The target is a barstar family protein from Methyloferula stellata.

Target sequence: MRVIELNAANWKTVGDFYAALLPELGAPEWHGDSVNALVDSMIWGEINQIDPPYRIIVRNVRDLPRDVANELNWVKHGLAKGRADFQARKNYDVVVEFEILD

Starting binder: MKEFFPELLDEFFEDFKRRFPGPSEDFYPELVPELKEFLDSLGMDKPDSEEVIERFEISFEAHSPSVSNPEELFKMLQRRFIVYLDAFR

Predicted complex (target, then binder):
């Protein structure tokens, strides 16, 4: 399984998270910066060049601004819900894991 | 609806694009009602067609602010609609 590791140590804004993640997914330049955009591209598919299965690990999160930390939690939960909803509808598990460590 | 012909969707989007060539804020209010009529014409159950439209609207709202080229926008919209249509038909 591919592991994509992101270093959050110097992130100041929510945009910094997306700027770090989206290139690793091979996302097109028109990809949105939101939880819904990530669920669409990572779970529903046919957008990014890198396809599941993969695990995303975000490290060094202790000093994140509150809005960035909140965004990471929303992404984690949104992907888990999107994965479960997709499996319920299509009877196929799109394996995308999102871990916040530290 | 048991069988879907991709050519029908291609024809729908080409016809729509000819009638509404402008930016997304001008054509999008017209697109969703016509997509609903298209799904009805395929015989799709109402609950499934409502889920297809809901997923399509979510994808449009999530990505469209980042799409600067109208041609790329229509191409993206067509591809996203196929993904959701296949998932719920």
């Amino acid at each position: 399984m591919r592991v994509i590791e992101l270093n959050a140590a110097n992130w100041k804004t929510v945009g910094d998270f997306y700027a770090a993640l989206l290139p690793e997914l091979g996302a097109p330049e028109w990809h949105g910066d939101s939880v819904n955009a990530l669920v669409d591209s990572m779970i529903w598919g046919e957008i990014n060049q890198i396809d599941p299965p993969y695990r995303i690990i975000v490290r060094n999160v202790r000093d994140l601004p509150r809005d960035v930390a909140n965004e990471l939690n929303w992404v984690k939960h949104g992907l888990a819900k999107g994965r479960a909803d997709f499996q319920a509808r299509k009877n196929y598990d799109v394996v995308v894991e999102f871990e916040i460590l530290d | 609806m048991k069988e879907f012909f991709p050519e029908l969707l291609d024809e729908f989007f080409e016809d729509f694009k000819r009638r509404f060539p402008g930016p997304s804020e001008d054509f999008y209010p017209e697109l969703v009602p016509e997509l609903k009529e298209f799904l009805d014409s395929l015989g799709m159950d109402k609950p499934d067609s409502e889920e297809v439209i809901e997923r399509f609207e979510i994808s449009f709202e999530a990505h469209s602010p980042s799409v600067s080229n109208p041609e790329e926008l229509f191409k993206m919209l067509q591809r996203r609609f196929i993904v959701y249509l296949d998932a719920f038909r």

All structures and binding effects described here are computed, not measured.

## Step 1

Flagging binder Ser66→Lys: probably tighter than the starting design. In helix 3, serine only rests against target Trp30. Lysine keeps that contact, hydrogen-bonds to the target's His31 backbone and forms a salt bridge with its Asp33. A long, positively charged side chain appears to suit this loop, and the variant becomes the working design.

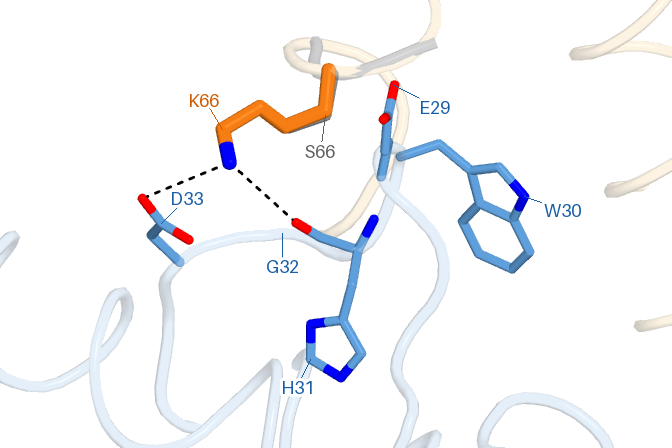
Ser66→Lys beside target Trp30, His31 and Asp33, with the old side chain gray, the new one orange and target residues blue. The close-ups each come from a single predicted structure, whose polar contacts are dashed; a bond that most other predictions lack is treated as absent in the text.

## Step 2

As for Glu51→Pro/Ile58→Val/Ser59→Ala/Tyr84→Trp, the binder is predicted to end up binding far worse than the working design. Helix 3 gives up the Glu51 salt bridge to target Arg89, the Ile58 contact with target Asn36 and the Ser59 hydrogen bond to target Asp40. Proline may also strain the helix. In helix 4, tryptophan still meets target Trp44 but lacks tyrosine's bond to Asp40. Any of these could contribute, and none is carried forward.

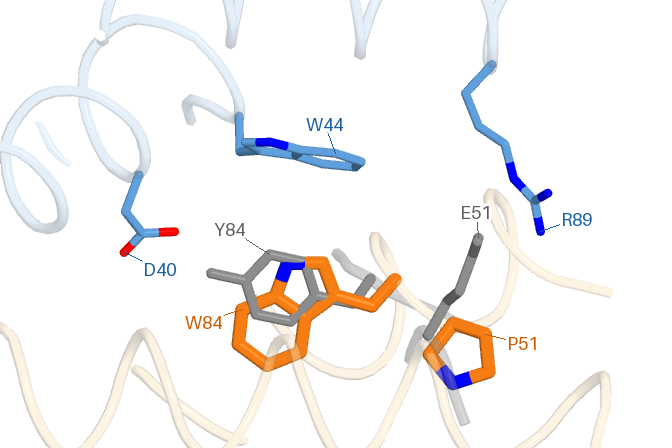
Tyr84→Trp and Glu51→Pro with target Asp40, Trp44 and Arg89.

## Step 3

As a result of Arg55→Tyr/Val83→Trp/Tyr84→Trp/Ala87→Trp, much of the predicted affinity is lost. The new rings reach further across the target: Tyr55 to Arg89, Trp83 to Trp44 and Phe86, and Trp87 to Phe86 and Tyr92. However, target Asp40 loses its salt bridge from position 55 and its hydrogen bond from 84, and binder Ile58 and Phe88 lose contacts. The added bulk may disturb the fit. The working design stands.

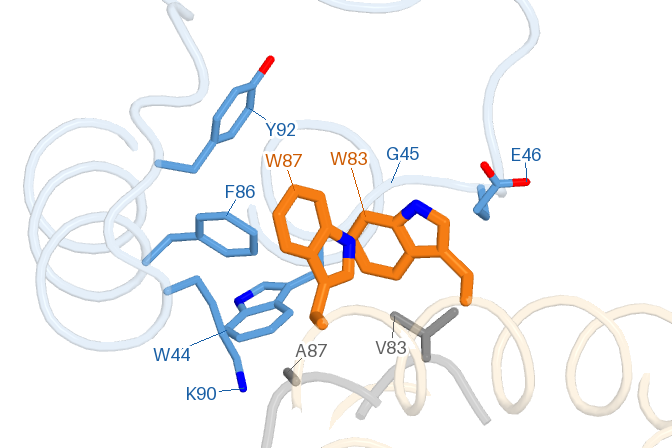
Ala87→Trp and Val83→Trp among target Trp44, Glu46, Phe86, Lys90 and Tyr92.

## Step 4

Flagging Glu57→Arg/Phe60→Tyr/Met76→Phe/Tyr84→Phe: probably indistinguishable from the working design, which stays. Positions 57 and 60 make no lasting target contact before or after. Phe76 takes over methionine's place against target Trp30, and Phe84 remains against target Trp44. Target Asp40 loses its links to positions 84 and 55, while binder His63 gains contact with target Ile47. The tyrosine hydroxyl looks dispensable, although the other replacements could mask a cost.

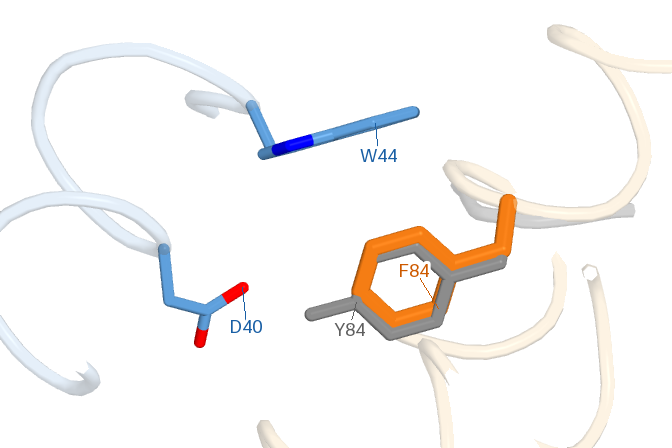
Tyr84→Phe next to target Asp40 and Trp44.

## Step 5

As for Ser59→Thr, the binder is expected to bind far worse, so serine stays. Both side chains hydrogen-bond from helix 3 to target Asp40, and the contacts do not explain the drop. Threonine's extra methyl group may crowd the site, or its branching may suit the helix poorly.

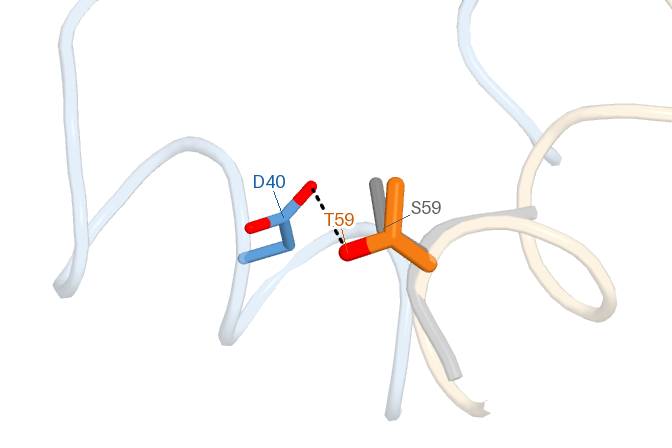
Ser59→Thr beside target Asp40.

## Step 6

With Glu51→Ile/Arg55→Val/Arg80→Ala/Phe88→Arg, computed affinity falls sharply. None of the new side chains holds a steady target contact. Gone are the salt bridges from Glu51 to target Arg89 and from both arginines to target Asp40, along with the Phe88 ring against target Trp44. The binder shifts, and its Arg79 picks up Asp40, apparently without making up the difference. The replacements are dropped.

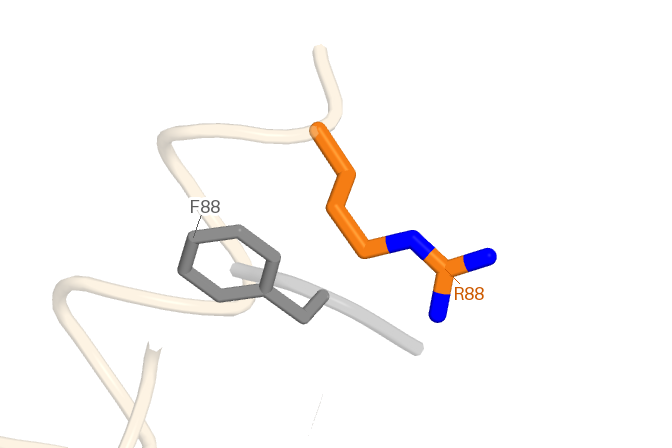
Phe88→Arg, with the old binder laid onto the new pose and no target residue near enough to draw.

## Step 7

Flagging Glu51→Phe/Arg55→Gln/His63→Asn/Phe88→Tyr: probably far looser than the working design. Asn63 keeps histidine's contact with target Trp30 and its bond to the target's Gly32 backbone, but no longer reaches His31, Ala37 or Asp40. Phe51 and Gln55 lie against target Trp44, yet being neutral they cannot form the old salt bridges. Tyr88 hydrogen-bonds to target Arg89 but leaves Trp44. The thinner polar network is a plausible cause, and nothing is kept.

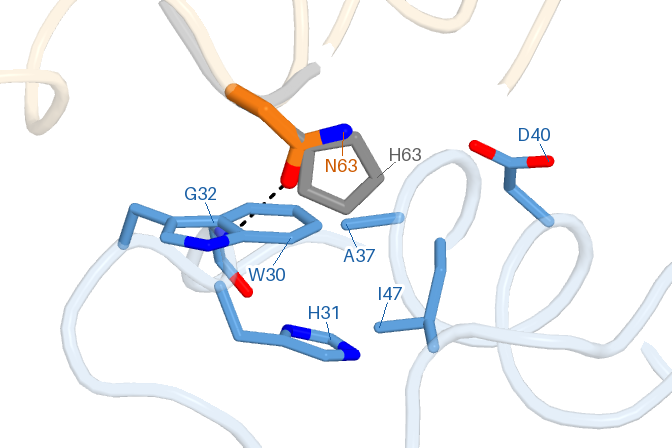
His63→Asn among target Trp30, His31, Gly32, Ala37 and Asp40.

## Step 8

As for Glu51→Asp/Ala62→Gln/His63→Ala/Arg79→Glu, modelled binding ends up far worse. Ala63 retains only target Trp30, while neighbouring Gln62 takes over much of histidine's role, including the bond to the target's Gly32 backbone. Asp51 still pairs with target Arg89, and position 79 had little contact to lose. But target Asp40 loses its bonds to binder positions 55, 59 and 63, and binder Lys66 parts from target Asp33. Covering the loop seems insufficient without these links, and the working design is unchanged.

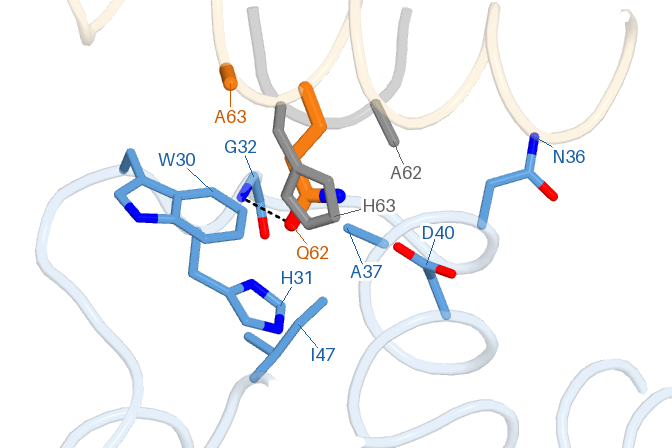
Ala62→Gln and His63→Ala near target Trp30, His31, Gly32, Ala37 and Asp40.

## Step 9

As a result of Ala62→Thr/Lys66→Gln/Ala87→Val/Phe88→Thr, predicted affinity drops steeply. Thr62 keeps alanine's contacts with target Asn36 and Ala37, and Val87 adds target Phe86. Neutral Gln66 stays by target Trp30 but forfeits the Asp33 salt bridge, while small Thr88 falls short of the target's Trp44 and Arg89. These losses may outweigh a new salt bridge between binder Glu51 and target Lys90. The variant is set aside.

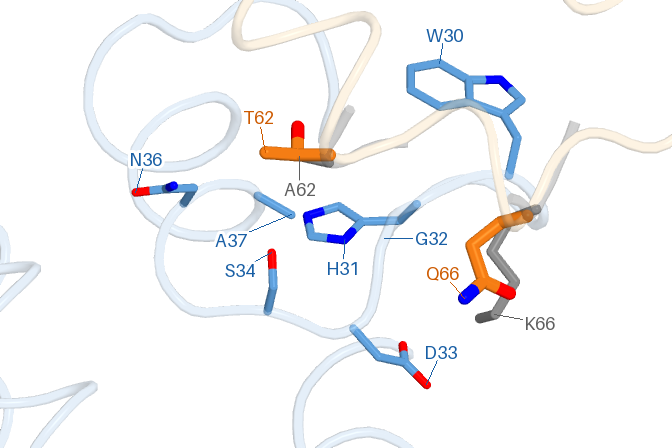
Lys66→Gln and Ala62→Thr with target Trp30, His31, Asp33, Asn36 and Ala37.

## Step 10

Flagging Arg55→Lys/Ala62→Leu/Arg80→Gln/Phe88→Leu: probably far looser, and not adopted. The complex cannot be modelled reliably, so only the old contacts offer clues. Arg80 paired with target Asp40, bonded to the target's Gly45 backbone and lay against its Ile47, a role that shorter, neutral glutamine is unlikely to fill. Leucine may also be too large where Ala62 met the target helix.

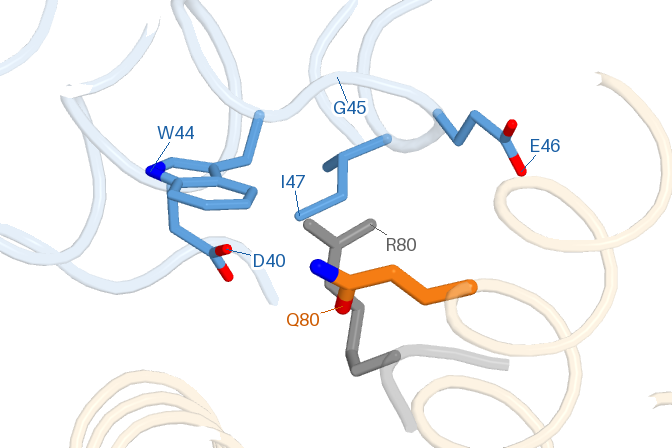
Arg80→Gln near target Asp40, Gly45 and Ile47, with the variant laid onto the earlier pose.

## Step 11

As for Ala62→Val/Lys66→Leu/Ala87→Ile/Phe88→Met, the binder is predicted to bind worse. Much of the packing survives: Val62 against target Asn36 and Ala37, Leu66 against target Trp30, and Ile87 and Met88 against target Trp44. Leucine cannot make lysine's bonds to the target's His31 backbone and Asp33, however, and methionine loses target Arg89. Retained packing may soften the decline, but the working design remains ahead.

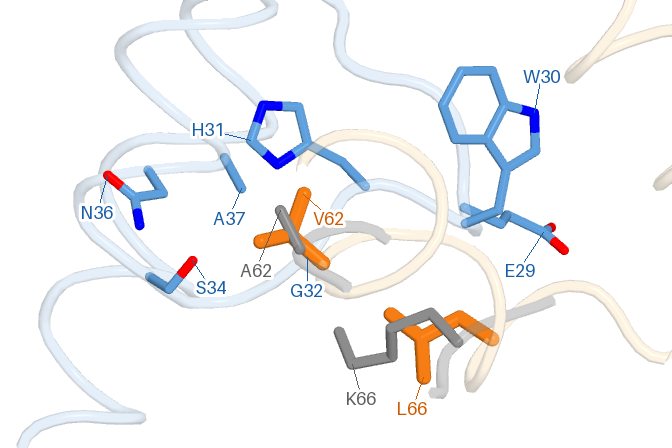
Lys66→Leu and Ala62→Val with target Trp30, His31, Asn36 and Ala37.

## Step 12

Following Lys66→His/Arg80→Gln/Val83→Asp/Tyr84→His, a large share of computed affinity is lost. His66 leaves target Trp30 and bonds to the target's Asp33 backbone instead of pairing with its charge. Gln80 retains only target Ile47, and His84 merely grazes target Trp44. Asp83 puts a negative charge beside target Glu46, where valine offered a nonpolar surface. Repulsion and missing anchors probably combine, and the set is discarded.

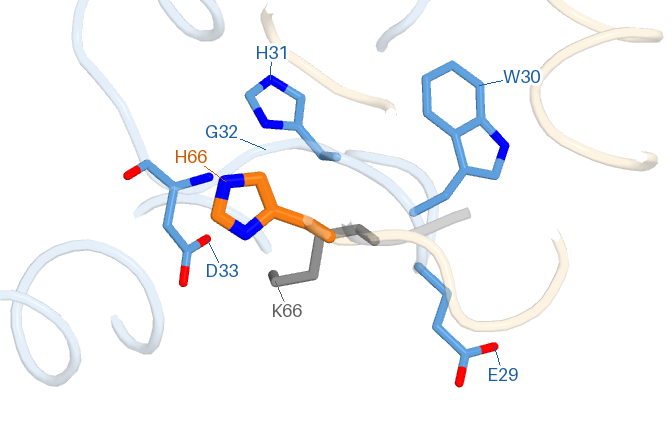
Lys66→His beside target Trp30, His31, Gly32 and Asp33.

## Step 13

Flagging Arg55→Gln/Ala62→Leu/Val67→Ala/Val83→Ala: probably much looser than the working design, which is retained. No trustworthy binding arrangement emerges. Glutamine removes the charge that paired with target Asp40, and the alanines trim side chains that touched target Trp30 and Glu46. Leu62 also appeared in the unresolved complex of step 10, which suggests crowding against target Asn36 and Ala37, though it is not tested alone.

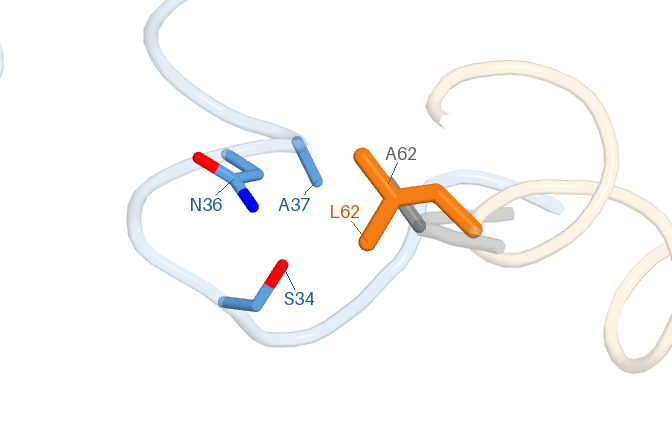
Ala62→Leu near target Asn36 and Ala37, with the variant laid onto the earlier pose.

## Step 14

As for Glu51→Lys/Arg80→Met/Val83→Leu/Phe88→Thr, binding is expected to be far worse. Lys51 reverses the charge that paired with target Arg89, and neither it nor Thr88 keeps a steady contact. The binder moves: Met80 and Leu83 leave the target's Asp40, Ile47 and Glu46 for its Trp30, which binder Val67 no longer reaches. As in step 6, removing Glu51, Arg80 and Phe88 together accompanies a shift, suggesting that they help position the binder. Nothing carries forward.

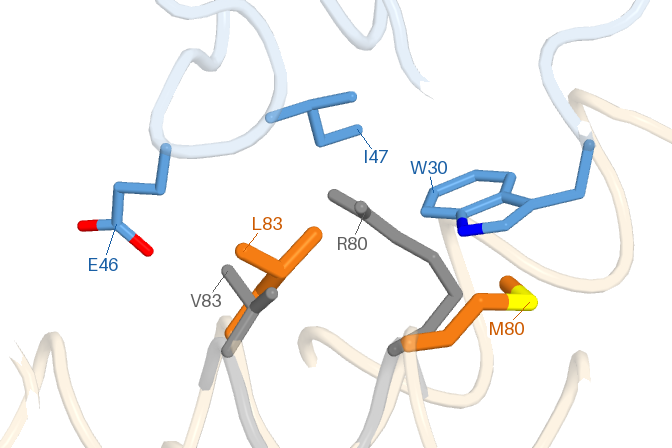
Arg80→Met and Val83→Leu with target Trp30, Glu46 and Ile47, the old binder laid onto the new pose.

## Step 15

As a result of binder Asp40→Lys/Val67→Ile/Asn69→Asp/Tyr84→Phe, predicted affinity is gained, and this becomes the working design. Binder positions 40, in helix 2, and 69, in a loop, have no persistent target contact either way. The larger Ile67 stays against target Trp30 and may cover it better. Phe84 keeps target Trp44. As in step 4, target Asp40 loses its links to positions 84 and 55, while binder His63 gains target Ile47. The contacts do not clearly explain the gain, and no single replacement can be credited.

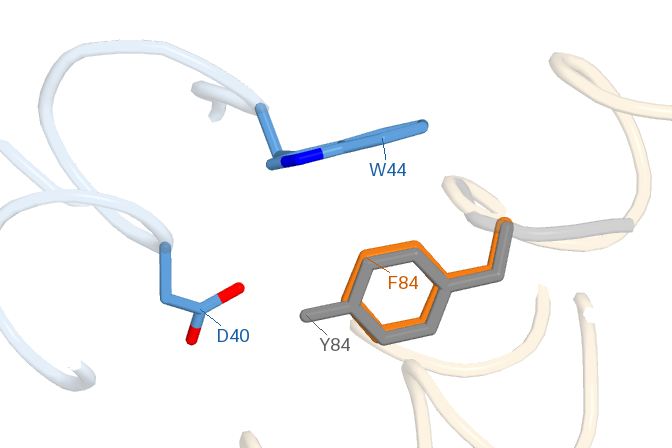
Tyr84→Phe alongside target Asp40 and Trp44.

## Step 16

Flagging Asp48→Pro/Ser59→Gln/Arg80→Glu/Phe88→Met: probably far looser than the new working design. The binder's placement is too uncertain to read contacts from. Proline removes the charge that paired with target Arg89, and methionine replaces the ring against target Trp44. Glutamine may crowd the serine site at target Asp40, and Glu80 would bring a like charge toward that same aspartate. The replacements are not kept.

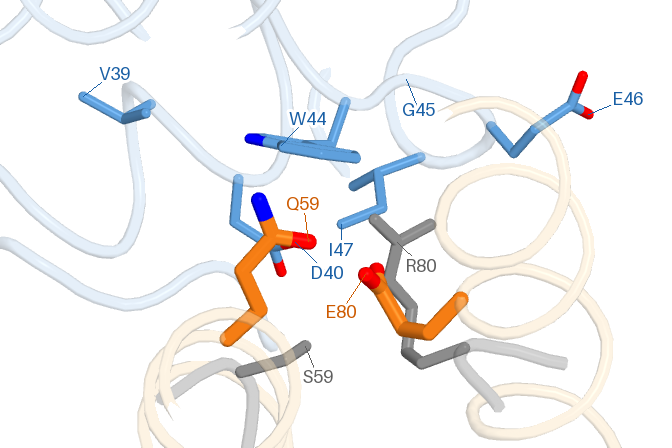
Arg80→Glu and Ser59→Gln near target Asp40, Gly45 and Ile47, with the variant laid onto the earlier pose.

## What the predictions favor

The best design is that of step 15, carrying Asp40→Lys/Ser66→Lys/Val67→Ile/Asn69→Asp/Tyr84→Phe. It is predicted to bind far better than the start, with a confidently modelled interface.

Final binder: MKEFFPELLDEFFEDFKRRFPGPSEDFYPELVPELKEFLKSLGMDKPDSEEVIERFEISFEAHSPKISDPEELFKMLQRRFIVFLDAFR

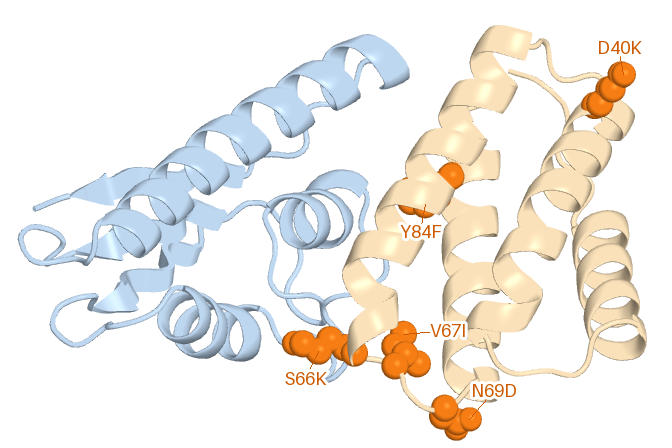
The final complex, with the target pale blue, the binder pale orange and side chains that differ from the start as orange spheres.

The predictions favor polar partners for target Asp40, supplied by binder Ser59, His63 and Arg80, with the last two also bonding to the target backbone. They favor lysine at binder position 66, facing target Asp33, and acidic side chains at 48 and 51, facing target Arg89. Only Lys66 and Ser59 are supported by single replacements; the other preferences are inferred from combinations.

The target's tryptophans call for nonpolar cover. Binder Ile67 and Met76 meet Trp30, where phenylalanine at 76 also seems tolerated. Binder Phe84, Ala87, Phe88 and the long side chain of Arg55 meet Trp44, and position 84 appears not to need a hydroxyl. Against target Asn36 and Ala37, the predictions favor a small alanine at 62, with Ile58 alongside.

They disfavor even threonine at binder position 59, larger residues at 62, several tryptophans together in helix 4, acidic side chains facing target Asp40 or Glu46, and giving up His63, Arg80 or Phe88 for contacts elsewhere.